Substitutions in a nanobody modelled against a bacterial carrier domain-containing protein

The target was a carrier domain-containing protein from Pseudomonadota, possibly a single domain of it, and the binder was a 116-residue nanobody. Every statement about binding here rests on computed structures and outcomes, not on experiment.

Target sequence: MQYIAERILLFSEKKCSIRKEVRIRIGVPYPVQQDKVEFSVDRYTSGCRVEIEGIDECGFDLYGMDSLQAVNLASNIEPLIERLSGDYDFFWLSGEPYFDEEDEVD

Starting nanobody: QVQLQESGGGLVQAGGSLRLSCAASGNVSIIYYMGWYRQAPGKEREFVAGIQFGFTQYADSVKGRFTISRDNAKNTVYLQMNSLKPEDTAVYYCAAATMFRPSLYWGQGTQVTVSS

Here is the predicted structure of the unmutated complex.
């Protein structure tokens, strides 16, 4: 996939000190073809893919009325990271916790 | 786990209106898509309307007559059905997608019957 943006974080399983990389990638926005979706497509309707590599190989497309909206919606990755934080701990590449230090164990 | 509960179905005359609701519970913060699907007797389940982060989606057959909306505070989506036709008669199902899994969560369905 060609992408326009990427965030690289570290993650570990709960109760584990081993940290690995996870990559969240935002794809190049694209015009939606009517025969590819079940919903009614307007002239500028666009899609933008979000892909995750490192924890689970997964991805999904977000849609918008135009390419700007599609990119805007796709780039909002905070809900994704929040969900995954139920199963994993996340860190910036610097090693600092991704979420506020007030959530630190101890 | 996400659980969906539909309400608002019933019997209505052609040309009338009905409002369906679908309340989501469980791990609702990761829901990125909620939608309505319907299945008439002897037919396959078909897409009706969907919503993701404020972008609304409609099947051609309902566009202009049905409106989907979401109340994020209540984790509830609504389907306002206006100008109902007998061909809208079906069991209506709520569905949700989460950011981590490709499969949809489904409600139990609510019957909508439009009499001529």
């Amino acid at each position: 996939m060609q992408y326009i943006a990427e965030r690289i974080l570290l993650f570990s399983e709960k109760k584990c000190s081993i940290r690995k990389e996870v990559r969240i990638r935002i794809g190049v926005p694209y015009p939606v073809q009517q025969d590819k979706v079940e919903f009614s497509v307007d002239r500028y309707t666009s899609g933008c893919r979000v892909e995750i590599e490192g924890i689970d190989e997964c991805g999904f497309d977000l849609y918008g009325m135009d390419s700007l909206q599609a990119v805007n919606l796709a780039s909002n990755i905070e809900p994704l990271i929040e969900r995954l934080s139920g199963d994993y701990d996340f860190f910036w590449l610097s090693g600092e916790p991704y979420f506020d230090e007030e959530d630190e164990v101890d | 786990q996400v659980q969906l509960q539909e309400s608002g179905g019933g019997l209505v005359q052609a040309g009338g209106s009905l409002r369906l609701s679908c309340a989501a519970s469980g791990n609702v913060s990761i829901i990125y898509y909620m939608g309505w699907y319907r299945q008439a007797p002897g037919k396959e389940r078909e897409f009706v309307a969907g919503i993701q982060f404020g972008f609304t989606q409609y099947a051609d057959s309902v566009k202009g007559r049905f409106t989907i909306s979401r109340d994020n505070a209540k984790n509830t989506v609504y389907l306002q059905m206006n100008s109902l036709k007998p061909e809208d008669t079906a069991v209506y199902y709520c569905a949700a997608a989460t950011m981590f899994r490709p499969s949809l969560y489904w409600g139990q369905g609510t019957q909508v019957t439009v009499s001529s």

Numbering runs sequentially along each chain and follows no antibody scheme. The target's site comprised a loop (Glu38 to Thr45), a strand and its adjoining loop (Cys58 to Met65), and helical residues including Leu73, Leu80, Arg83 and Leu84. The starting design was the first running best.

1. S29W and Y58T altered binder Ser29, which grazed target Pro79, and Tyr58, which formed a backbone-to-backbone hydrogen bond with target Ser40. The variant was predicted to bind far worse, with no reliable pose. Threonine retains the backbone groups, so the contacts alone did not explain this.

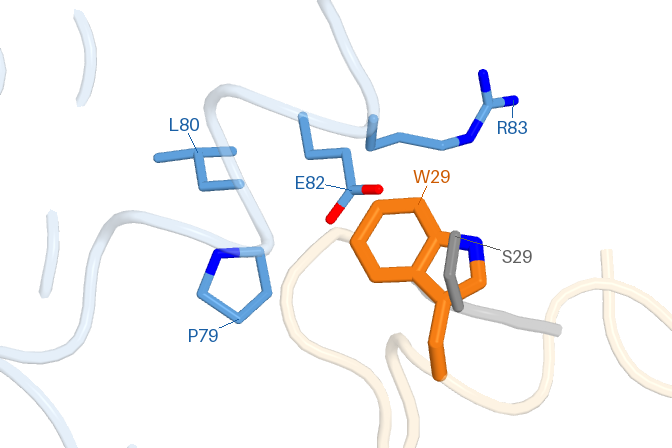
S29W near target Pro79 and Arg83, with the old side chain gray, the new one orange and the target's residues blue. Here and below, any dashes link polar atoms that lie close in one sampled model; the description keeps to bonds found in a majority of the models.

2. F55N and Q57F changed binder Phe55, which lay against target Phe39, Tyr63, Gly64 and Met65, and Gln57, which touched Phe39. The modelled interface deteriorated, and its geometry became uncertain. Small, polar asparagine probably could not cover the same surface as the ring.

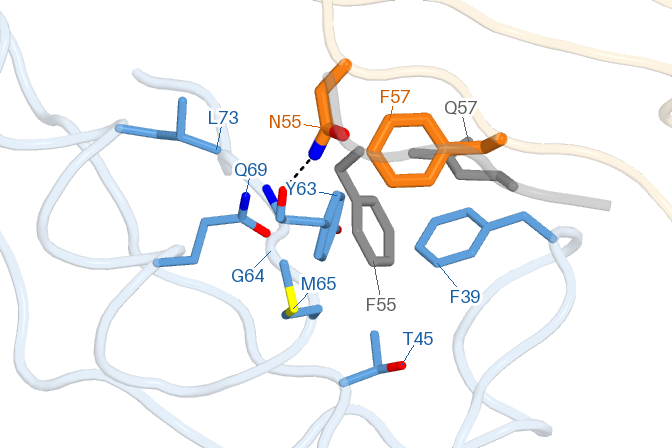
F55N and Q57F with target Phe39, Tyr63, Gly64 and Met65.

3. I30Q, Q57G and A59R replaced binder residues that respectively rested on target Arg83, touched Phe39 and brushed Glu38. The design came out far behind in the prediction and could not be placed with confidence. Glycine leaves no side chain to meet Phe39, one possible cause.

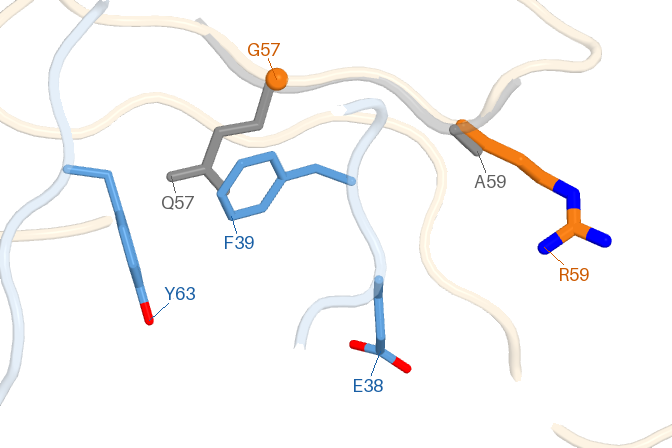
Q57G and A59R laid onto the earlier pose, beside target Glu38 and Phe39.

4. I30V, Y32Q and F55R affected binder Ile30 at target Arg83, Tyr32 on Phe60 and Leu62, and Phe55 around Tyr63. They were predicted to destabilize the complex greatly, and no dependable pose emerged. Exchanging aromatic rings for polar side chains plausibly sacrificed hydrophobic burial.

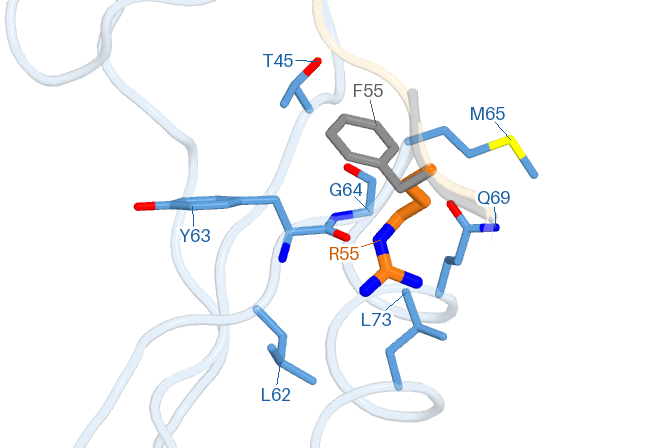
F55R laid onto the earlier pose, near target Tyr63, Gly64 and Met65.

5. I30L and F55K again changed the binder's contacts with target Arg83 and the surface around Tyr63. Predicted binding was far worse, with the nanobody's placement unresolved. A flexible, charged lysine may have been a poor replacement for a flat ring.

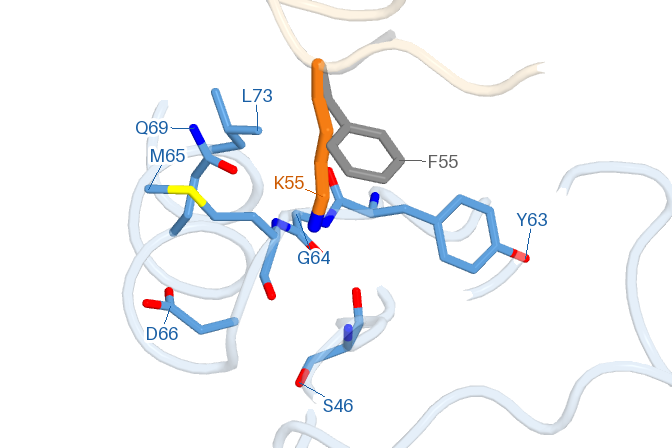
F55K laid onto the earlier pose, near target Tyr63, Met65 and Asp66.

6. I30A and Q57W substituted the binder residues touching target Arg83 and Phe39, respectively. The modelled interface deteriorated sharply, leaving no trustworthy arrangement. Alanine may have been too short, or tryptophan too bulky.

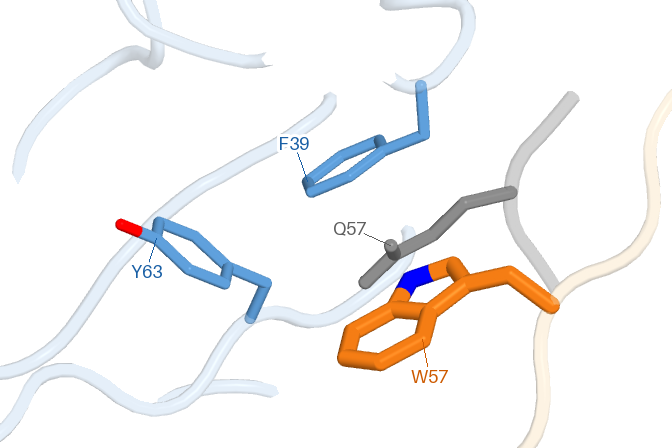
Q57W beside target Phe39 and Tyr63.

7. I30V and F100Y changed binder Ile30, at target Arg83, and Phe100, which lay on Leu80, Arg83 and Leu84. The pair fell far behind in the prediction, without a settled pose. A hydroxyl beside the leucines could have been unfavorable, although Ile30 was shortened too.

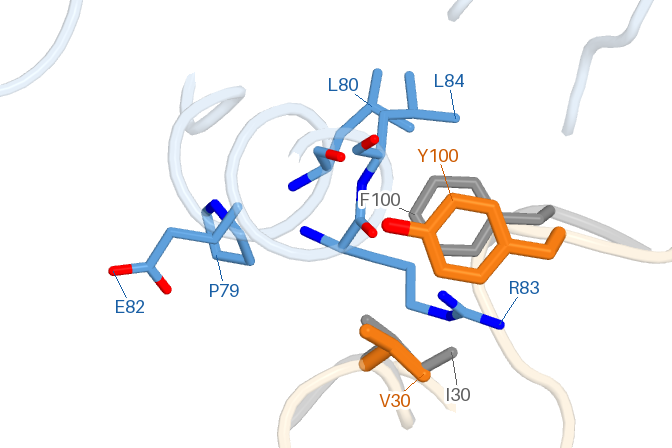
F100Y and I30V laid onto the earlier pose, near target Leu80, Arg83 and Leu84.

8. F53M, F55Y and F100W replaced binder phenylalanines lying, respectively, on target Leu62 and Leu73, around Tyr63, and against Leu80, Arg83 and Leu84. The variant was predicted to bind worse, and its pose was doubtful. Aromatic character at 55 and 100 was apparently not sufficient in this combination.

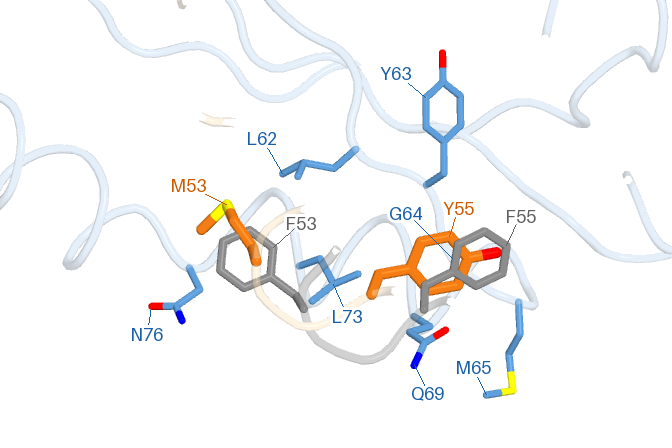
F55Y and F53M near target Leu62, Tyr63 and Leu73.

9. F100L and P102E changed binder Phe100, on target Leu80, Arg83 and Leu84, and Pro102, which had no consistent contact. The modelled interface improved, and this became the running best. Leu100 kept contact with the leucines but not Arg83, Glu102 hydrogen-bonded to the backbone of target Gly59, and binder Phe55 reached target Thr45. A better aliphatic fit, the new bond, or both may have contributed.

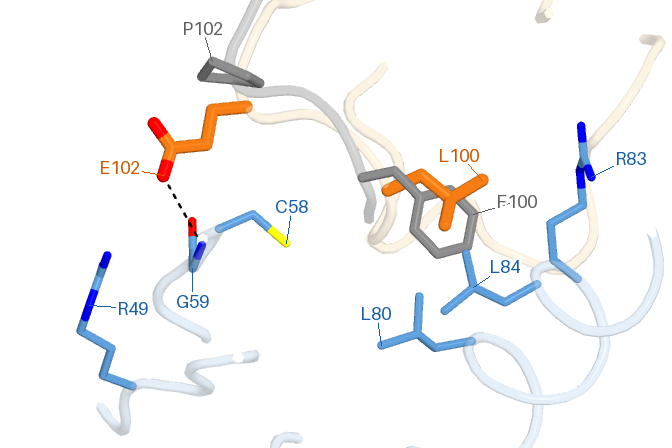
F100L and P102E with target Gly59, Leu80, Arg83 and Leu84.

10. A59N and M99L altered binder Ala59, at the fringe of target Glu38, and Met99, on Phe60 and Leu80. The result came out behind the running best in the prediction. Both new residues kept those partners, but binder Phe55, Lys63 and Leu100 lost their packing against target Thr45, Ser40 and Leu80, respectively. Branched leucine may have shifted the fit.

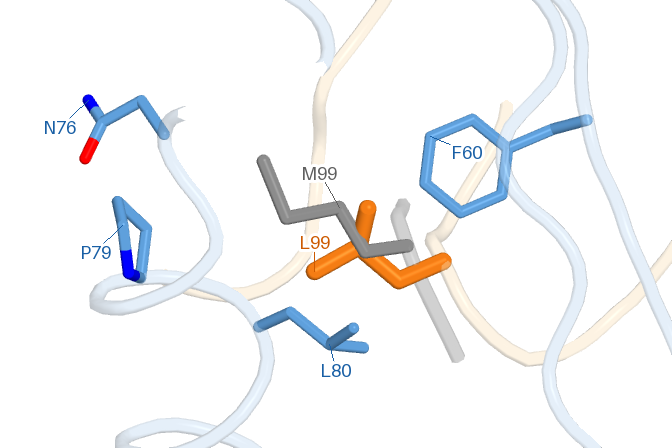
M99L beside target Phe60 and Leu80.

11. I30V and G54A changed binder Ile30, now against target Pro79 and Arg83, and Gly54, which skimmed Gln69. The predicted complex was strongly destabilized and had no reliable geometry. Valine may have lacked reach, or alanine may have strained a backbone suited to glycine.

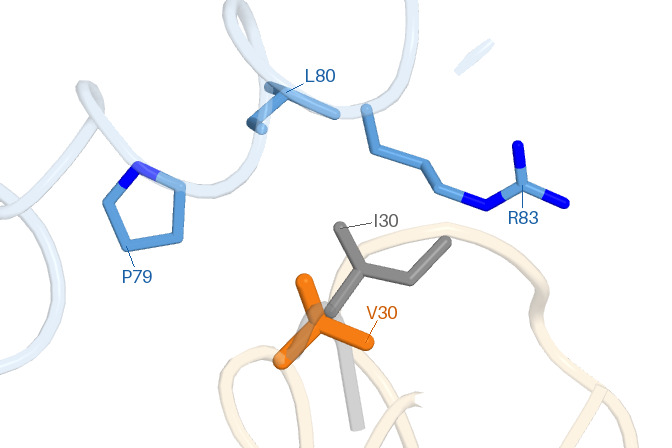
I30V near target Pro79, Leu80 and Arg83.

12. F53V, Q57M and M99E replaced binder Phe53 on target Leu73, Gln57 on Phe39, and Met99 on Phe60 and Leu80. This design was predicted to bind better and became the running best. Val53 only grazed Leu73, Met57 remained on Phe39, and Glu99 kept methionine's partners while forming a salt bridge with target Arg83. That charge pair plausibly helped, although it was not isolated. Binder Asn27 and Phe55 lost contact with target Arg83 and Met65, respectively, and binder Gln52 lost a hydrogen bond to the target's Asp61 backbone.

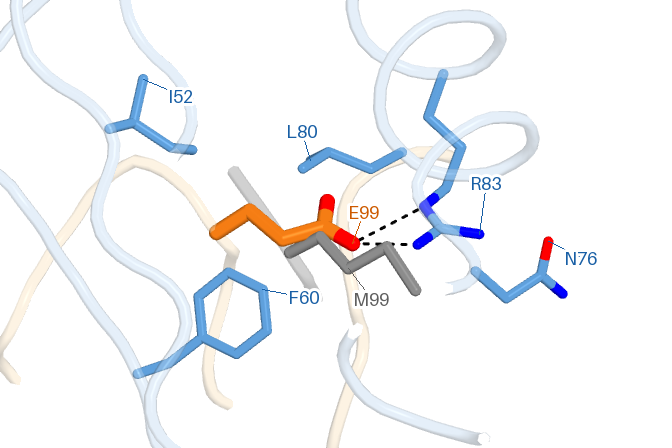
M99E with target Phe60, Leu80 and Arg83.

13. Y32L and F55Q changed binder Tyr32, on target Phe60 and Leu62, and Phe55, on Phe39, Tyr63 and Gly64. Modelled binding became far worse, and no convincing pose was found. Losing both rings probably left the strand poorly covered.

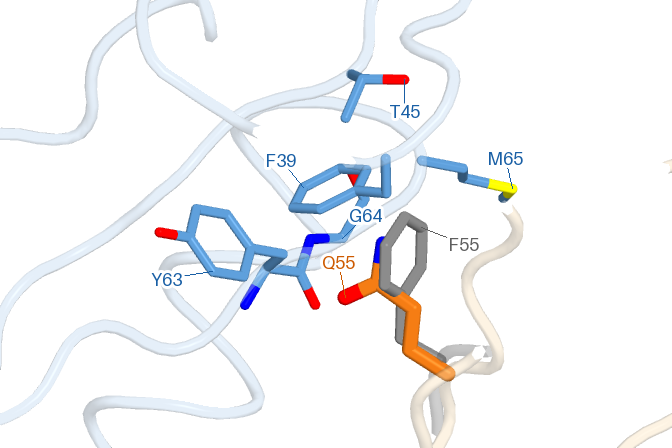
F55Q laid onto the earlier pose, near target Phe39, Tyr63 and Gly64.

14. I30F and Y33L substituted binder Ile30, on target Arg83, and Tyr33, which made no persistent contact. The pair came out ahead in the prediction and was carried forward as the running best. Phe30 touched both Arg83 and Leu84, while Leu33 stayed clear of the target. Binder Ser29 gained packing on target Arg83, and binder Asp60 on target Ser40. The larger ring probably covered more of the helix, though Leu33 could have acted indirectly.

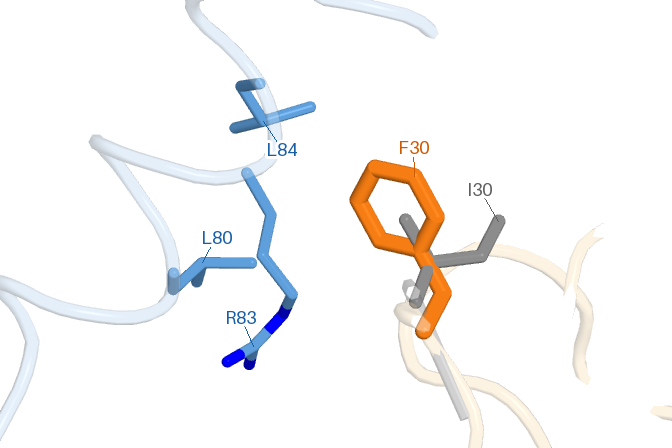
I30F with target Leu80, Arg83 and Leu84.

15. F55L and E102I changed binder Phe55, on target Phe39, Thr45, Tyr63 and Gly64, and Glu102, which by then had no steady partner. The modelled interface deteriorated greatly. Leu55 touched only Tyr63, and Ile102 made no stable contact. Binder Gln52 and Asp60 also lost their packing on target Leu62 and Ser40, respectively. Hydrophobicity without the ring's breadth seemed insufficient at position 55.

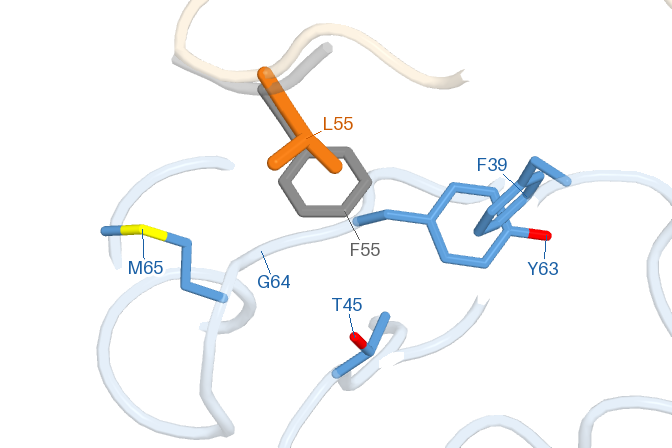
F55L near target Phe39, Thr45, Tyr63 and Gly64.

16. Q52R and L100V altered binder Gln52, which lay on target Leu62 and Tyr63 and hydrogen-bonded to the Tyr63 backbone, and Leu100, on target Leu84. The variant was predicted to bind far worse. It adopted a different pose, in which neither new residue held a contact. Arginine may have been too long for the backbone bond, or valine too short to reach Leu84.

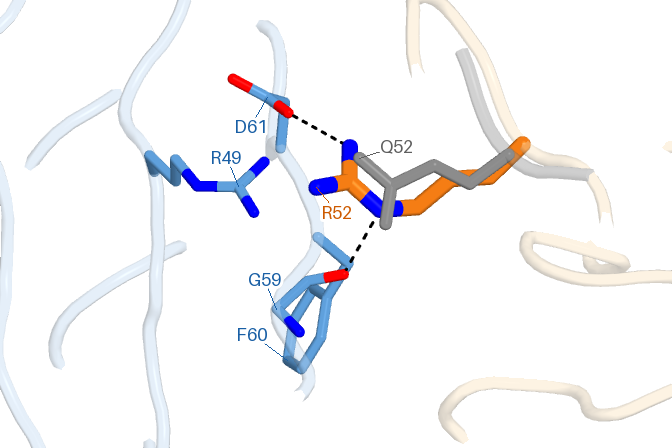
Q52R near target Phe60 and Asp61, with the old binder laid onto the new pose.

The best design overall came from trial 14 and carried I30F, Y33L, F53V, Q57M, M99E, F100L and P102E. It was predicted to bind far better than the start, with a confidently modelled interface.

Final nanobody: QVQLQESGGGLVQAGGSLRLSCAASGNVSFIYLMGWYRQAPGKEREFVAGIQVGFTMYADSVKGRFTISRDNAKNTVYLQMNSLKPEDTAVYYCAAATELRESLYWGQGTQVTVSS

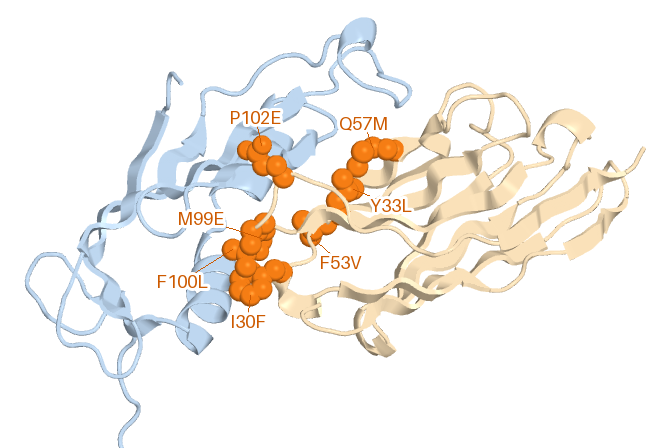
The whole final complex, with the target pale blue, the binder pale orange and the side chains that differ from the start as orange spheres.

The predictions favored aromatic coverage of the target's strand and neighboring loop, with binder Phe55 against target Phe39, Thr45, Tyr63 and Gly64, and binder Tyr32 on target Phe60 and Leu62. At the target's helical Leu80, Arg83 and Leu84, they favored a large hydrophobic ring at binder position 30, an acid at 99 and leucine at 100. Binder Met57 and Phe47 covered target Phe39. Polar anchors completed the interface: binder Gln52 bonded to the target's Tyr63 backbone, the binder's Gly54 backbone to target Gln69, and the binder's Tyr58 backbone, Asp60 and Lys63 to target Ser40, with Lys63 also pairing with target Asp42.

Because substitutions always came in groups, the cautions are inferences. The predictions disfavored designs that replaced binder Phe55 or Tyr32, shortened position 30, placed glycine or an aromatic ring at 57, put arginine at 52, or used tyrosine, tryptophan or valine at 100.